Ranking antibody variants against an Abi family protein

The target is an Abi family protein from Bacillota: MYRTIKPKLSTKEQIEHLEKKGVKFVLISREEATDYLTKHNNYFKLTAYRKNFQKHPAGKFKGQYIGLDFQMLKDLAIIDMRLR

The starting antibody Fv, with each chain numbered sequentially: VH: EVQLVQSGAEVKKPGASVKVSCKASGYTFTRYIIHWVRQAPGQGLEWIGGILLISGFAFYRRKFQGRVTMTADTSTSTVYMELSSLRSEDTAVYYCARAPTLILRYLQYWGQGTLVTVSS VL: DVQVTQSPSSLSASVGDRVTITCRSSQSVLSSYGKNLLSWYLHKPGKAPQLLIYEASKRASGVPDRFSGSGSGTDFTLTISSLQPEDFATYYCQQYRLFSFTFGQGTKVEIK

Predicted starting complex, target first:
């Protein structure tokens, strides 16, 4: 029995995907965020926290997150892990 | 106009719990984080934690882990902070506060403060 | 966590004096876009803290121009160019680069 194994996004592709979804890099640079994701290999765990944020419901930016920066995802993940 | 209005002063005995409320108005309640900060007599400002209102996800400073619970009631636009197992050193003024946006994280809007006194 | 230390812990001054308060962070608070994520607050007993300065050097709305902030990275200064009677209070710096905010221990400015 074969299953199709999709390649994981590279760290560069992960950052690009977040940018397409409207995640900002104002509080932390793309380069610093890339280093963090590479070092911790935690993209899926980290990005699960973006579901706590609303998206633009209509217009030019429909489907993009409102007021979300990568540093916020990092901070929430770190704090949540400490609470466990 | 953004307003944060807190519940009144509380006097508690050691070992009890206290629940402070913070009612928000003048903005879309669920689009923000409400933070809690306290000041004990003769001490500085101390961040306790916060709650992301859209999900109810709360996060606390490690020092308060296990003693603090933050919740929200979206129907009343009210955030609650409950601190349990009170000690005399928990005597403080407790503030709720909010930043201008989720990205701009300096605390621009503050509640009036709630004095919690813990005494025998 | 980022530790933030203020100096001095207290000072005595007269109306009209120039007052300087320093704040040092254990890690840089400089963002990748060149913004220093550090704020200053004024706090009087019985009142809520009041935001004075954000991004190290920008005055909040309604804050008099006698208040100024400077510094970058780890070392920051709040200056009050000519102290007024209403300026006797405790001042706090705060880093907000990380979500788990850190306040300095405070600097009490007292009347001489």
């Amino acid at each position: 029995m074969y299953r199709t194994i999709k390649p994981k996004l590279s760290t560069k592709e992960q950052i690009e995907h977040l940018e397409k979804k409207g995640v900002k890099f104002v509080l932390i640079s793309r380069e610093e965020a890339t280093d963090y994701l590479t070092k911790h290999n935690n993209y899926f765990k980290l990005t699960a926290y973006r579901k706590n944020f609303q998206k633009h419901p209509a217009g030019k930016f429909k489907g993009q997150y409102i007021g979300l920066d990568f540093q916020m995802l990092k901070d929430l993940a770190i704090i949540d892990m400490r609470l466990r | 106009e953004v307003q944060l209005v807190q519940s009144g002063a509380e006097v508690k005995k050691p070992g009890a719990s206290v629940k402070v409320s913070c009612k928000a108005s003048g903005y879309t309640f669920t689009r923000y984080i409400i933070h809690w900060v306290r000041q004990a007599p003769g001490q500085g400002l101390e961040w306790i934690g916060g709650i992301l209102l859209i999900s109810g996800f709360a996060f606390y400073r490690r020092k308060f882990q296990g003693r603090v619970t933050m919740t929200a009631d979206t129907s009343t636009s009210t955030v609650y902070m409950e601190l349990s197992s009170l000690r005399s050193e928990d005597t403080a003024v407790y503030y709720c506060a909010r930043a201008p946006t989720l990205i701009l994280r300096y605390l621009q809007y503050w509640g009036q403060g709630t004095l919690v006194t813990v005494s025998s | 966590d980022v530790q933030v230390t203020q100096s001095p812990s207290s000072l005595s001054a007269s109306v009209g004096d120039r007052v300087t308060i320093t704040c040092r962070s254990s890690q840089s608070v400089l963002s990748s876009y060149g913004k220093n994520l550090l704020s200053w607050y004024l706090h009087k007993p019985g009142k809520a803290p009041q935001l004075l300065i954000y991004e190290a050097s920008k005055r909040a709305s309604g804050v008099p121009d006698r208040f100024s902030g400077s510094g970058s990275g780890t070392d920051f200064t709040l200056t009050i160019s000519s102290l007024q009677p209403e300026d006797f209070a405790t001042y706090y710096c705060q880093q907000y680069r990380l979500f788990s905010f850190t306040f300095g221990q405070g600097t009490k400015v007292e009347i001489k």

All structures and effects on binding here are computational predictions, not measurements.

What follows from changing VH R to D at position 31, where the arginine only grazes target Q54 and I66?

Result: The candidate ranks about the same, so the starting design remains the template, the best so far on which mutations are made. No reliable pose emerges to explain this.

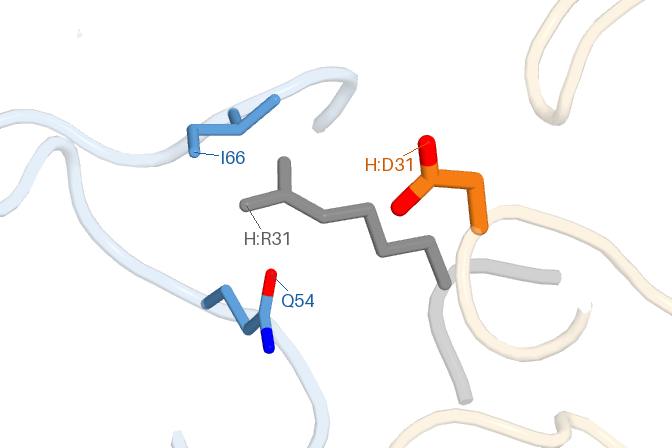
VH R (gray) to D (orange) at position 31, with target Q54 and I66 (blue). Dashes in these pictures mark polar contacts in a single prediction; the text goes by what most predictions agree on, which may be fewer bonds.

VH F59 rests against target L76 and I79. How does F to V at position 59 fare?

Result: Predicted binding is essentially unchanged, and the template stays. Valine reaches both residues, suggesting that a smaller hydrophobic group suffices.

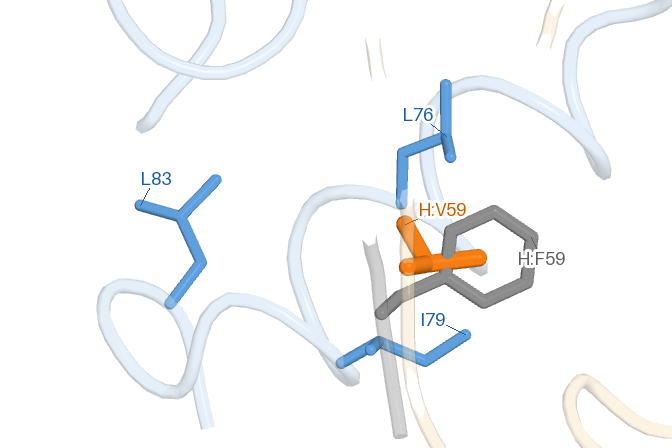
VH F to V at position 59, with target L76, I79 and L83.

VH I54 touches target Q54, and VL R97 forms a salt bridge with target E32. What about VH I to L at position 54 with VL R to L at position 97?

Result: The rank holds level, and neither mutation is kept. VH L54 adds target F53, while VL L97 loses the bridge. The effects may cancel, or both may be small.

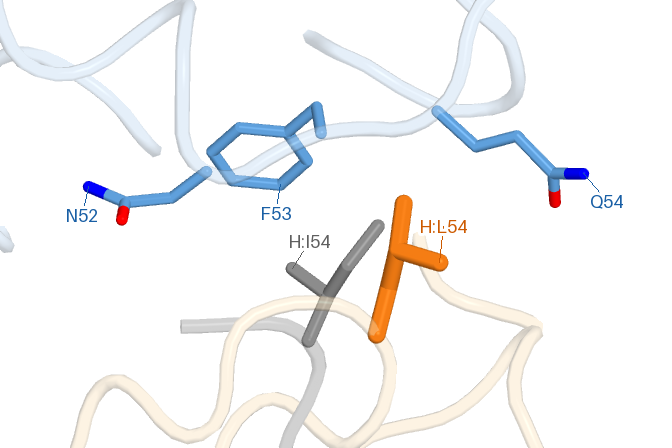
VH I to L at position 54, with target N52, F53 and Q54.

What if VH I to N at position 54, beside target Q54, accompanies VL S to A at position 31, where serine touches target L27?

Result: This candidate ranks far higher and becomes the template. VH N54 hydrogen-bonds to target Q54 and the target N52 backbone. VL A31 still touches target L27, while neighboring VL S32 gains a backbone hydrogen bond with target V26. Either loop may fit better, so neither mutation alone earns the credit.

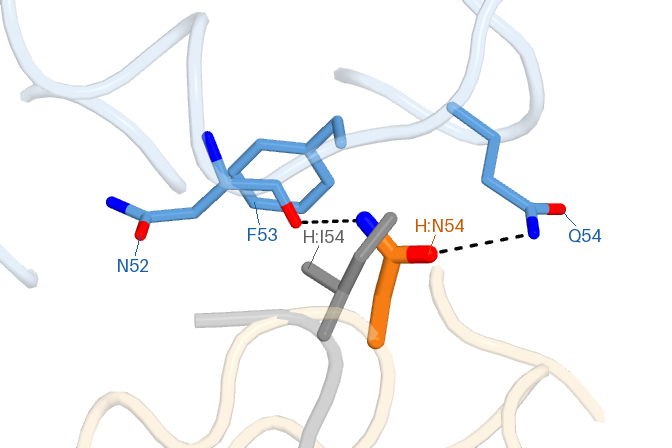
VH I to N at position 54, with target N52, F53 and Q54.

VH F59 contacts target L76 and I79, while VH I103 nestles among target K24, V26, L27, G67 and M72. How do F to Y at position 59 and I to L at position 103 fare together?

Result: They are predicted to weaken binding and are dropped. Tyrosine keeps only target I79, and leucine only target G67 and M72. The added hydroxyl or the altered branching may spoil the packing.

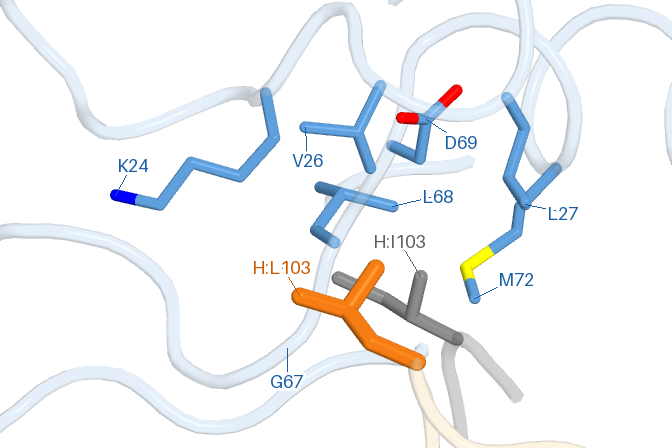
VH I to L at position 103, with target K24, V26, L27, G67 and M72.

VH R105 lies against target L27 and pairs with target D75. VL F99 touches target D75, L76 and I79, with a backbone hydrogen bond to that aspartate. What comes of VH R to Y at position 105 plus VL F to M at position 99?

Result: The pair ranks far lower, and the template stands. There is no dependable pose, but losing the salt bridge, the phenyl ring or both could be responsible.

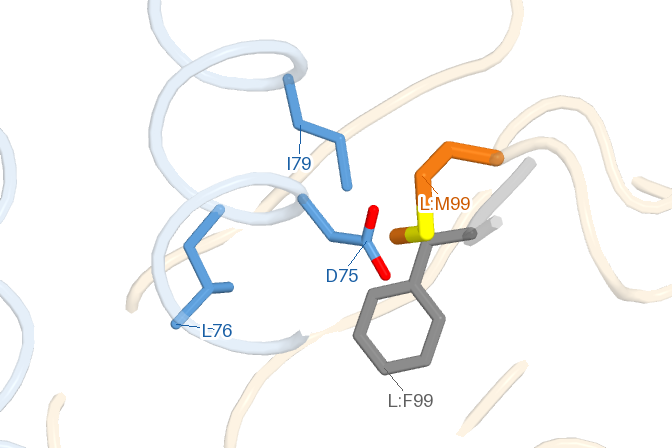
VL F to M at position 99, with target D75, L76 and I79.

VH R31 makes only glancing contact with target Q54. What does R to N at position 31 do?

Result: It is predicted to strengthen binding greatly and joins the template. Asparagine packs against target Q54 and hydrogen-bonds to the backbones of target Q54 and I66, although VH N54 loses its bond to that glutamine. A short, neutral amide probably suits this spot because it can donate hydrogen bonds, which aspartate cannot.

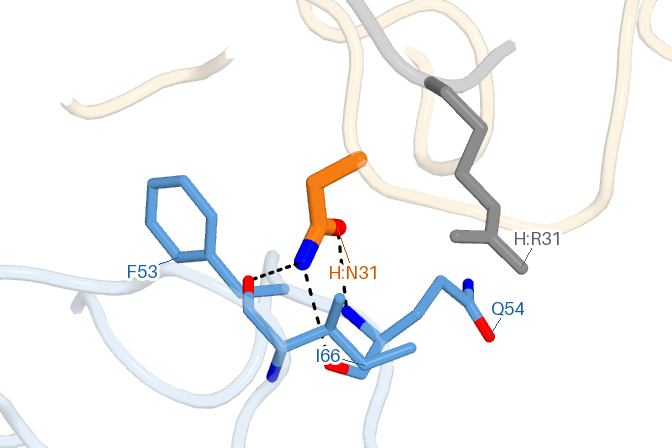
VH R to N at position 31, with target F53, Q54 and I66.

VH F59 and VL F99 both cover target L76 and I79, and VL F99 also meets target M72 and D75. How does VH F to Q at position 59 with VL F to R at position 99 compare?

Result: Predicted binding weakens sharply, so both are discarded. The pose is uncertain, but polar side chains plausibly suit this largely hydrophobic helix face poorly.

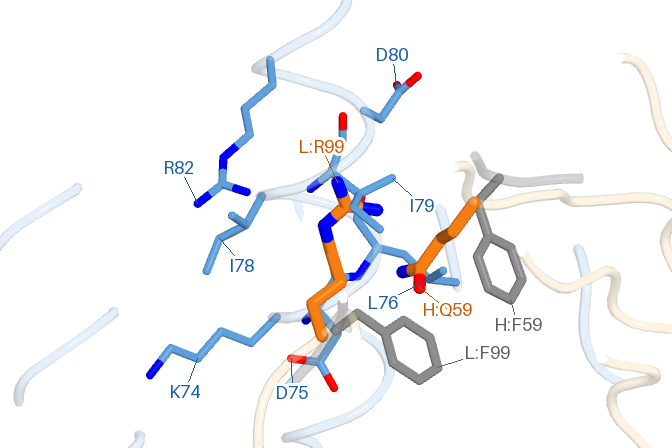
VL F to R at position 99 and VH F to Q at position 59, overlaid on the template's pose, with target D75, L76 and I79.

What happens with VH R to L at position 105 alone, where arginine touches target L27 and forms a salt bridge with target D75?

Result: The candidate ranks far lower and is set aside. It cannot be placed reliably. Leucine, like tyrosine, lacks a positive charge, which suggests that the salt bridge matters.

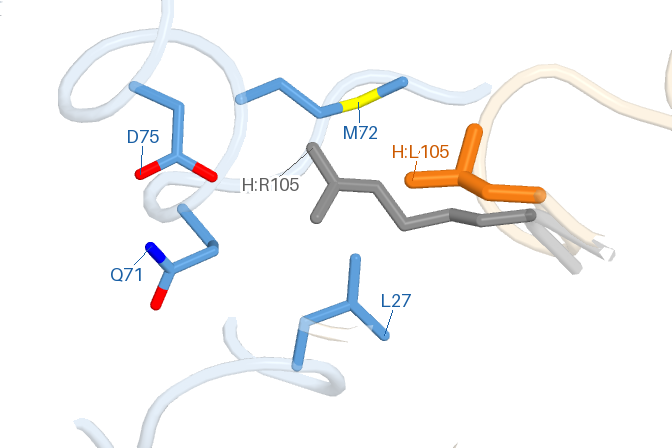
VH R to L at position 105, with target L27, Q71, M72 and D75.

VH I103 contacts target K24, V26, L27 and G67. VL S32 touches target I28 and S29, bonding to the latter's backbone. What of VH I to V at position 103 with VL S to T at position 32?

Result: Though conservative, the pair ranks far below the template and is dropped. Valine retains only target G67, and threonine's hydrogen bond goes to the target V26 backbone instead. Lost packing or crowding by threonine's methyl group could be the cause.

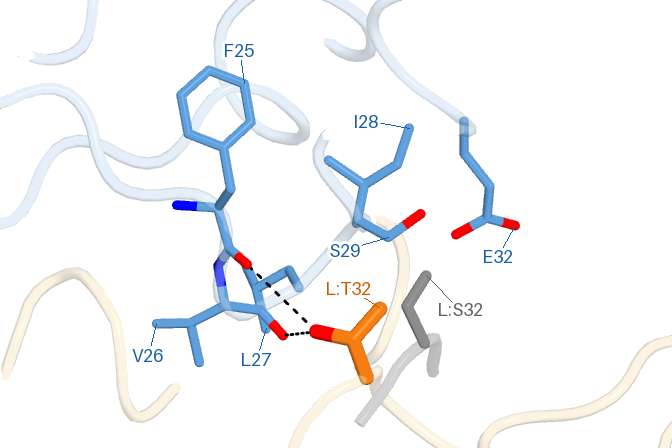
VL S to T at position 32, with target V26, I28 and S29.

VH I33 sits against target M72. What is the effect of I to Y at position 33?

Result: Binding is predicted to weaken greatly, so isoleucine stays. Tyrosine still meets target M72, but the pose shifts: VH F57 loses target Y49, and VH F59 and VL F99 lose target L76. The larger ring seems to push the antibody out of position.

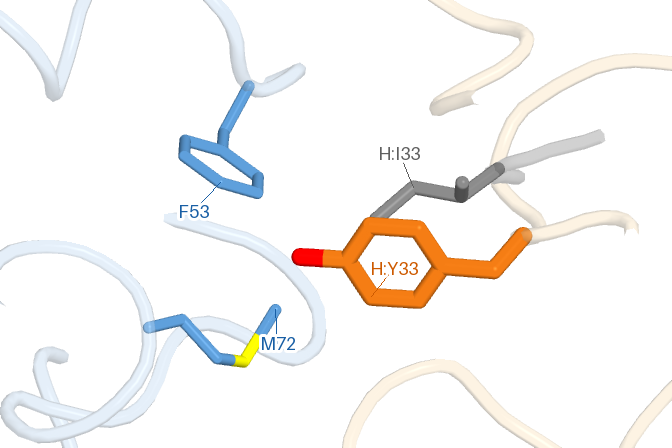
VH I to Y at position 33, with target F53 and M72.

VL L98 just brushes target Q71 and D75. Where does L to Q at position 98 rank?

Result: It ranks higher and enters the template. Glutamine itself makes little contact, but adjacent VL R97 gains hydrogen bonds to target Q71 and the target L27 backbone, while VL F99 loses target I79. The benefit may be indirect, through the loop's shape.

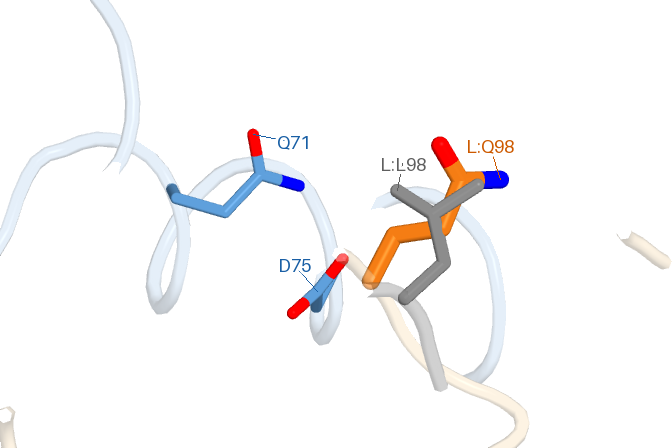
VL L to Q at position 98, with target Q71 and D75.

VH L102 packs against target F53 and G67, while VL R97 makes polar contacts with target L27, E32 and Q71. What follows from VH L to H at position 102 plus VL R to G at position 97?

Result: The candidate ranks far lower, leaving the template in place. No trustworthy pose is available. Histidine brings polarity to a hydrophobic contact, and glycine removes a side chain and adds flexibility; either could hurt.

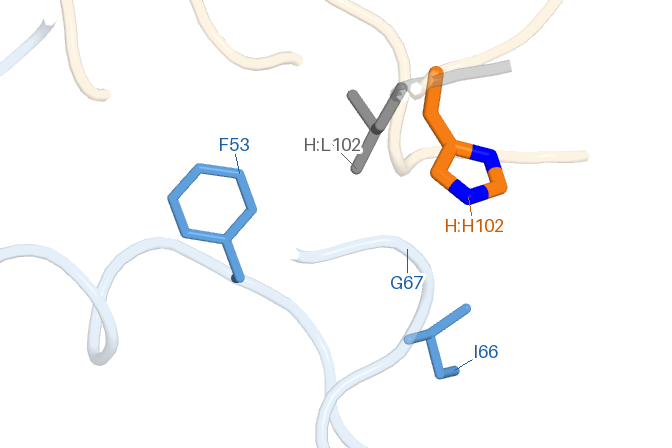
VH L to H at position 102, with target F53, I66 and G67.

VH N54 now simply rests against target Q54. How does N to D at position 54 fare?

Result: Predicted binding hardly moves, and asparagine is retained. Aspartate keeps the contact, though VH N31 loses its packing there. A negative charge appears tolerable.

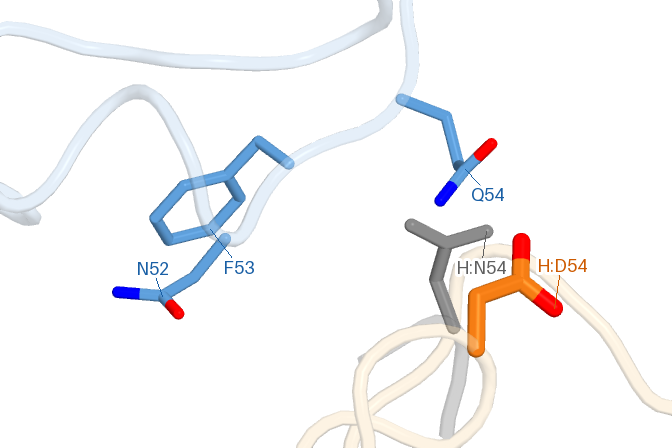
VH N to D at position 54, with target N52, F53 and Q54.

VH F57 spans target Y49, N52, L76, D80 and R82, and VL F99 covers target M72, D75 and L76. What about F to K at both VH position 57 and VL position 99?

Result: A large weakening of binding is predicted, and neither is kept. VH K57 forms a salt bridge with target D80 but packs only against target N52. VL K99 keeps its backbone bond to target D75 and touches target I78, with its charge near the likewise positive target R82. The new bridge apparently cannot offset the lost aromatic packing and possible repulsion.

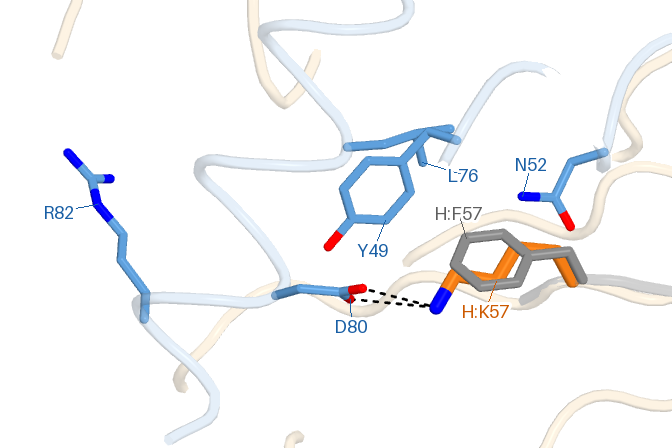
VH F to K at position 57, with target Y49, N52, L76, D80 and R82.

VH F59 touches target L76, and VL S32 hydrogen-bonds to the backbones of target F25, V26, I28 and S29. What comes of VH F to Y at position 59 with VL S to K at position 32?

Result: The pair ranks lower, so the template is unchanged. Tyrosine touches target L76 and I79, while lysine merely lies against target S29. Losing serine's hydrogen bonds is a plausible cost, though tyrosine may contribute.

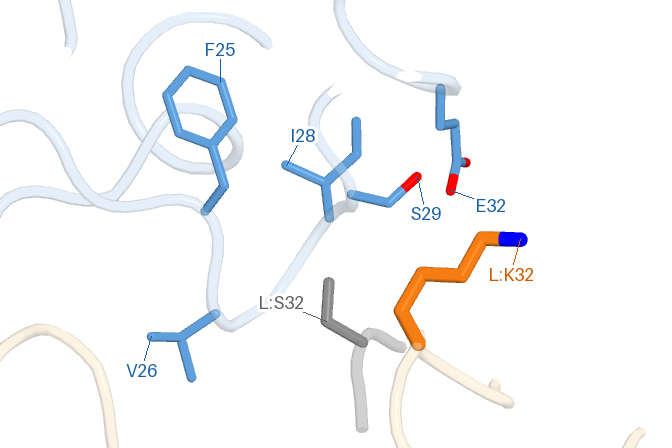
VL S to K at position 32, with target F25, V26, I28 and S29.

What does VH L to W at position 102 do, where leucine meets target F53 and G67?

Result: It is predicted to weaken binding, and leucine stays. Tryptophan reaches target K24, G67 and L68 but leaves target F53, and VH I103 loses target K24. The bulky ring may compete with its neighbor for room.

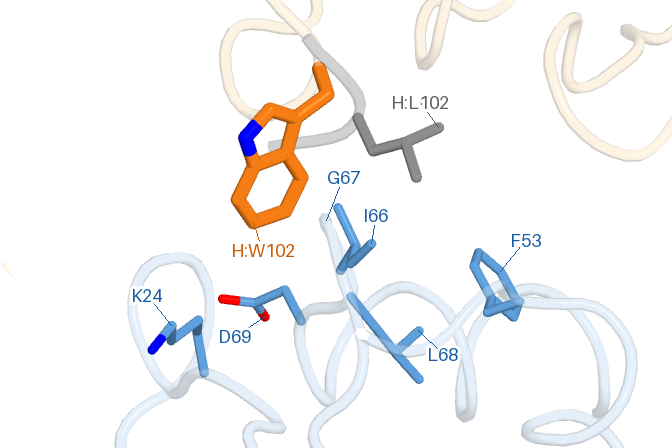
VH L to W at position 102, with target K24, F53, G67 and L68.

Where does VH N to V at position 54 rank, given that asparagine lies against target Q54?

Result: It ranks about level with the template and is not adopted. Valine touches target F53 and Q54, while VH N31 loses its packing on the latter. This position seems not to require a polar side chain.

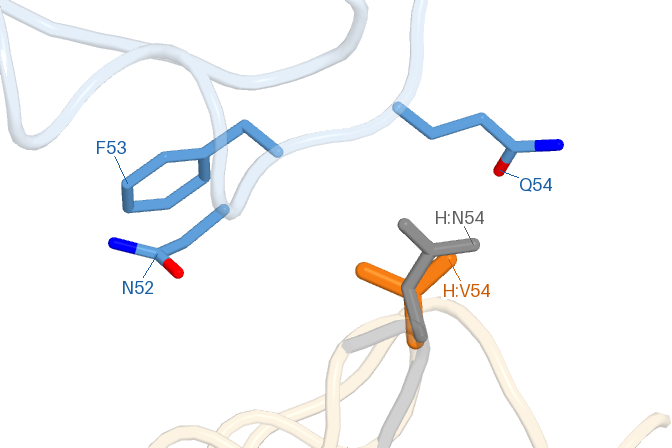
VH N to V at position 54, with target N52, F53 and Q54.

The best design ranks far higher than the start. It carries VH R to N at position 31, VH I to N at position 54, VL S to A at position 31 and VL L to Q at position 98: VH: EVQLVQSGAEVKKPGASVKVSCKASGYTFTNYIIHWVRQAPGQGLEWIGGILLNSGFAFYRRKFQGRVTMTADTSTSTVYMELSSLRSEDTAVYYCARAPTLILRYLQYWGQGTLVTVSS VL: DVQVTQSPSSLSASVGDRVTITCRSSQSVLASYGKNLLSWYLHKPGKAPQLLIYEASKRASGVPDRFSGSGSGTDFTLTISSLQPEDFATYYCQQYRQFSFTFGQGTKVEIK

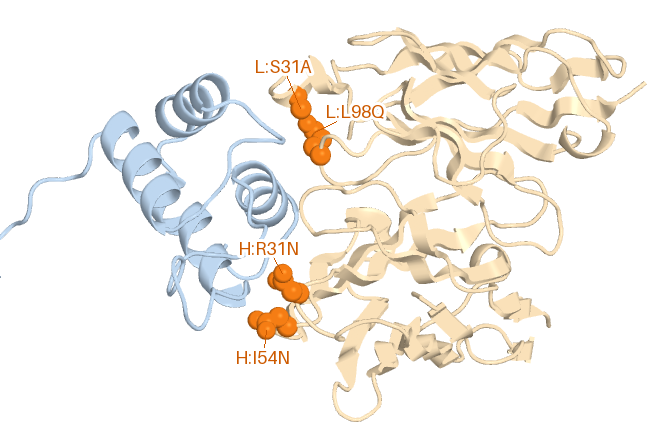
The final complex, with the target pale blue, the antibody pale orange and side chains that differ from the start as orange spheres.

The predictions favor hydrophobic cover for the target helix around M72, L76 and I79, and arginine at VH 105 to pair with target D75. Phenylalanines at VH 57 and VL 99 supply much of that cover, while VH I103 and the small, hydrogen-bonding VL S32 fit the target loop from K24 to S29, though these four were changed only in paired mutations. Asparagine is favored at VH 31, beside target Q54 and I66, as is glutamine at VL 98. VH 54 accepts varied chemistry, and VH 59 tolerates valine. The predictions argue against bulky rings at VH 33 and VH 102, removing the charge at VH 105, and trading the central aromatic side chains for charged ones.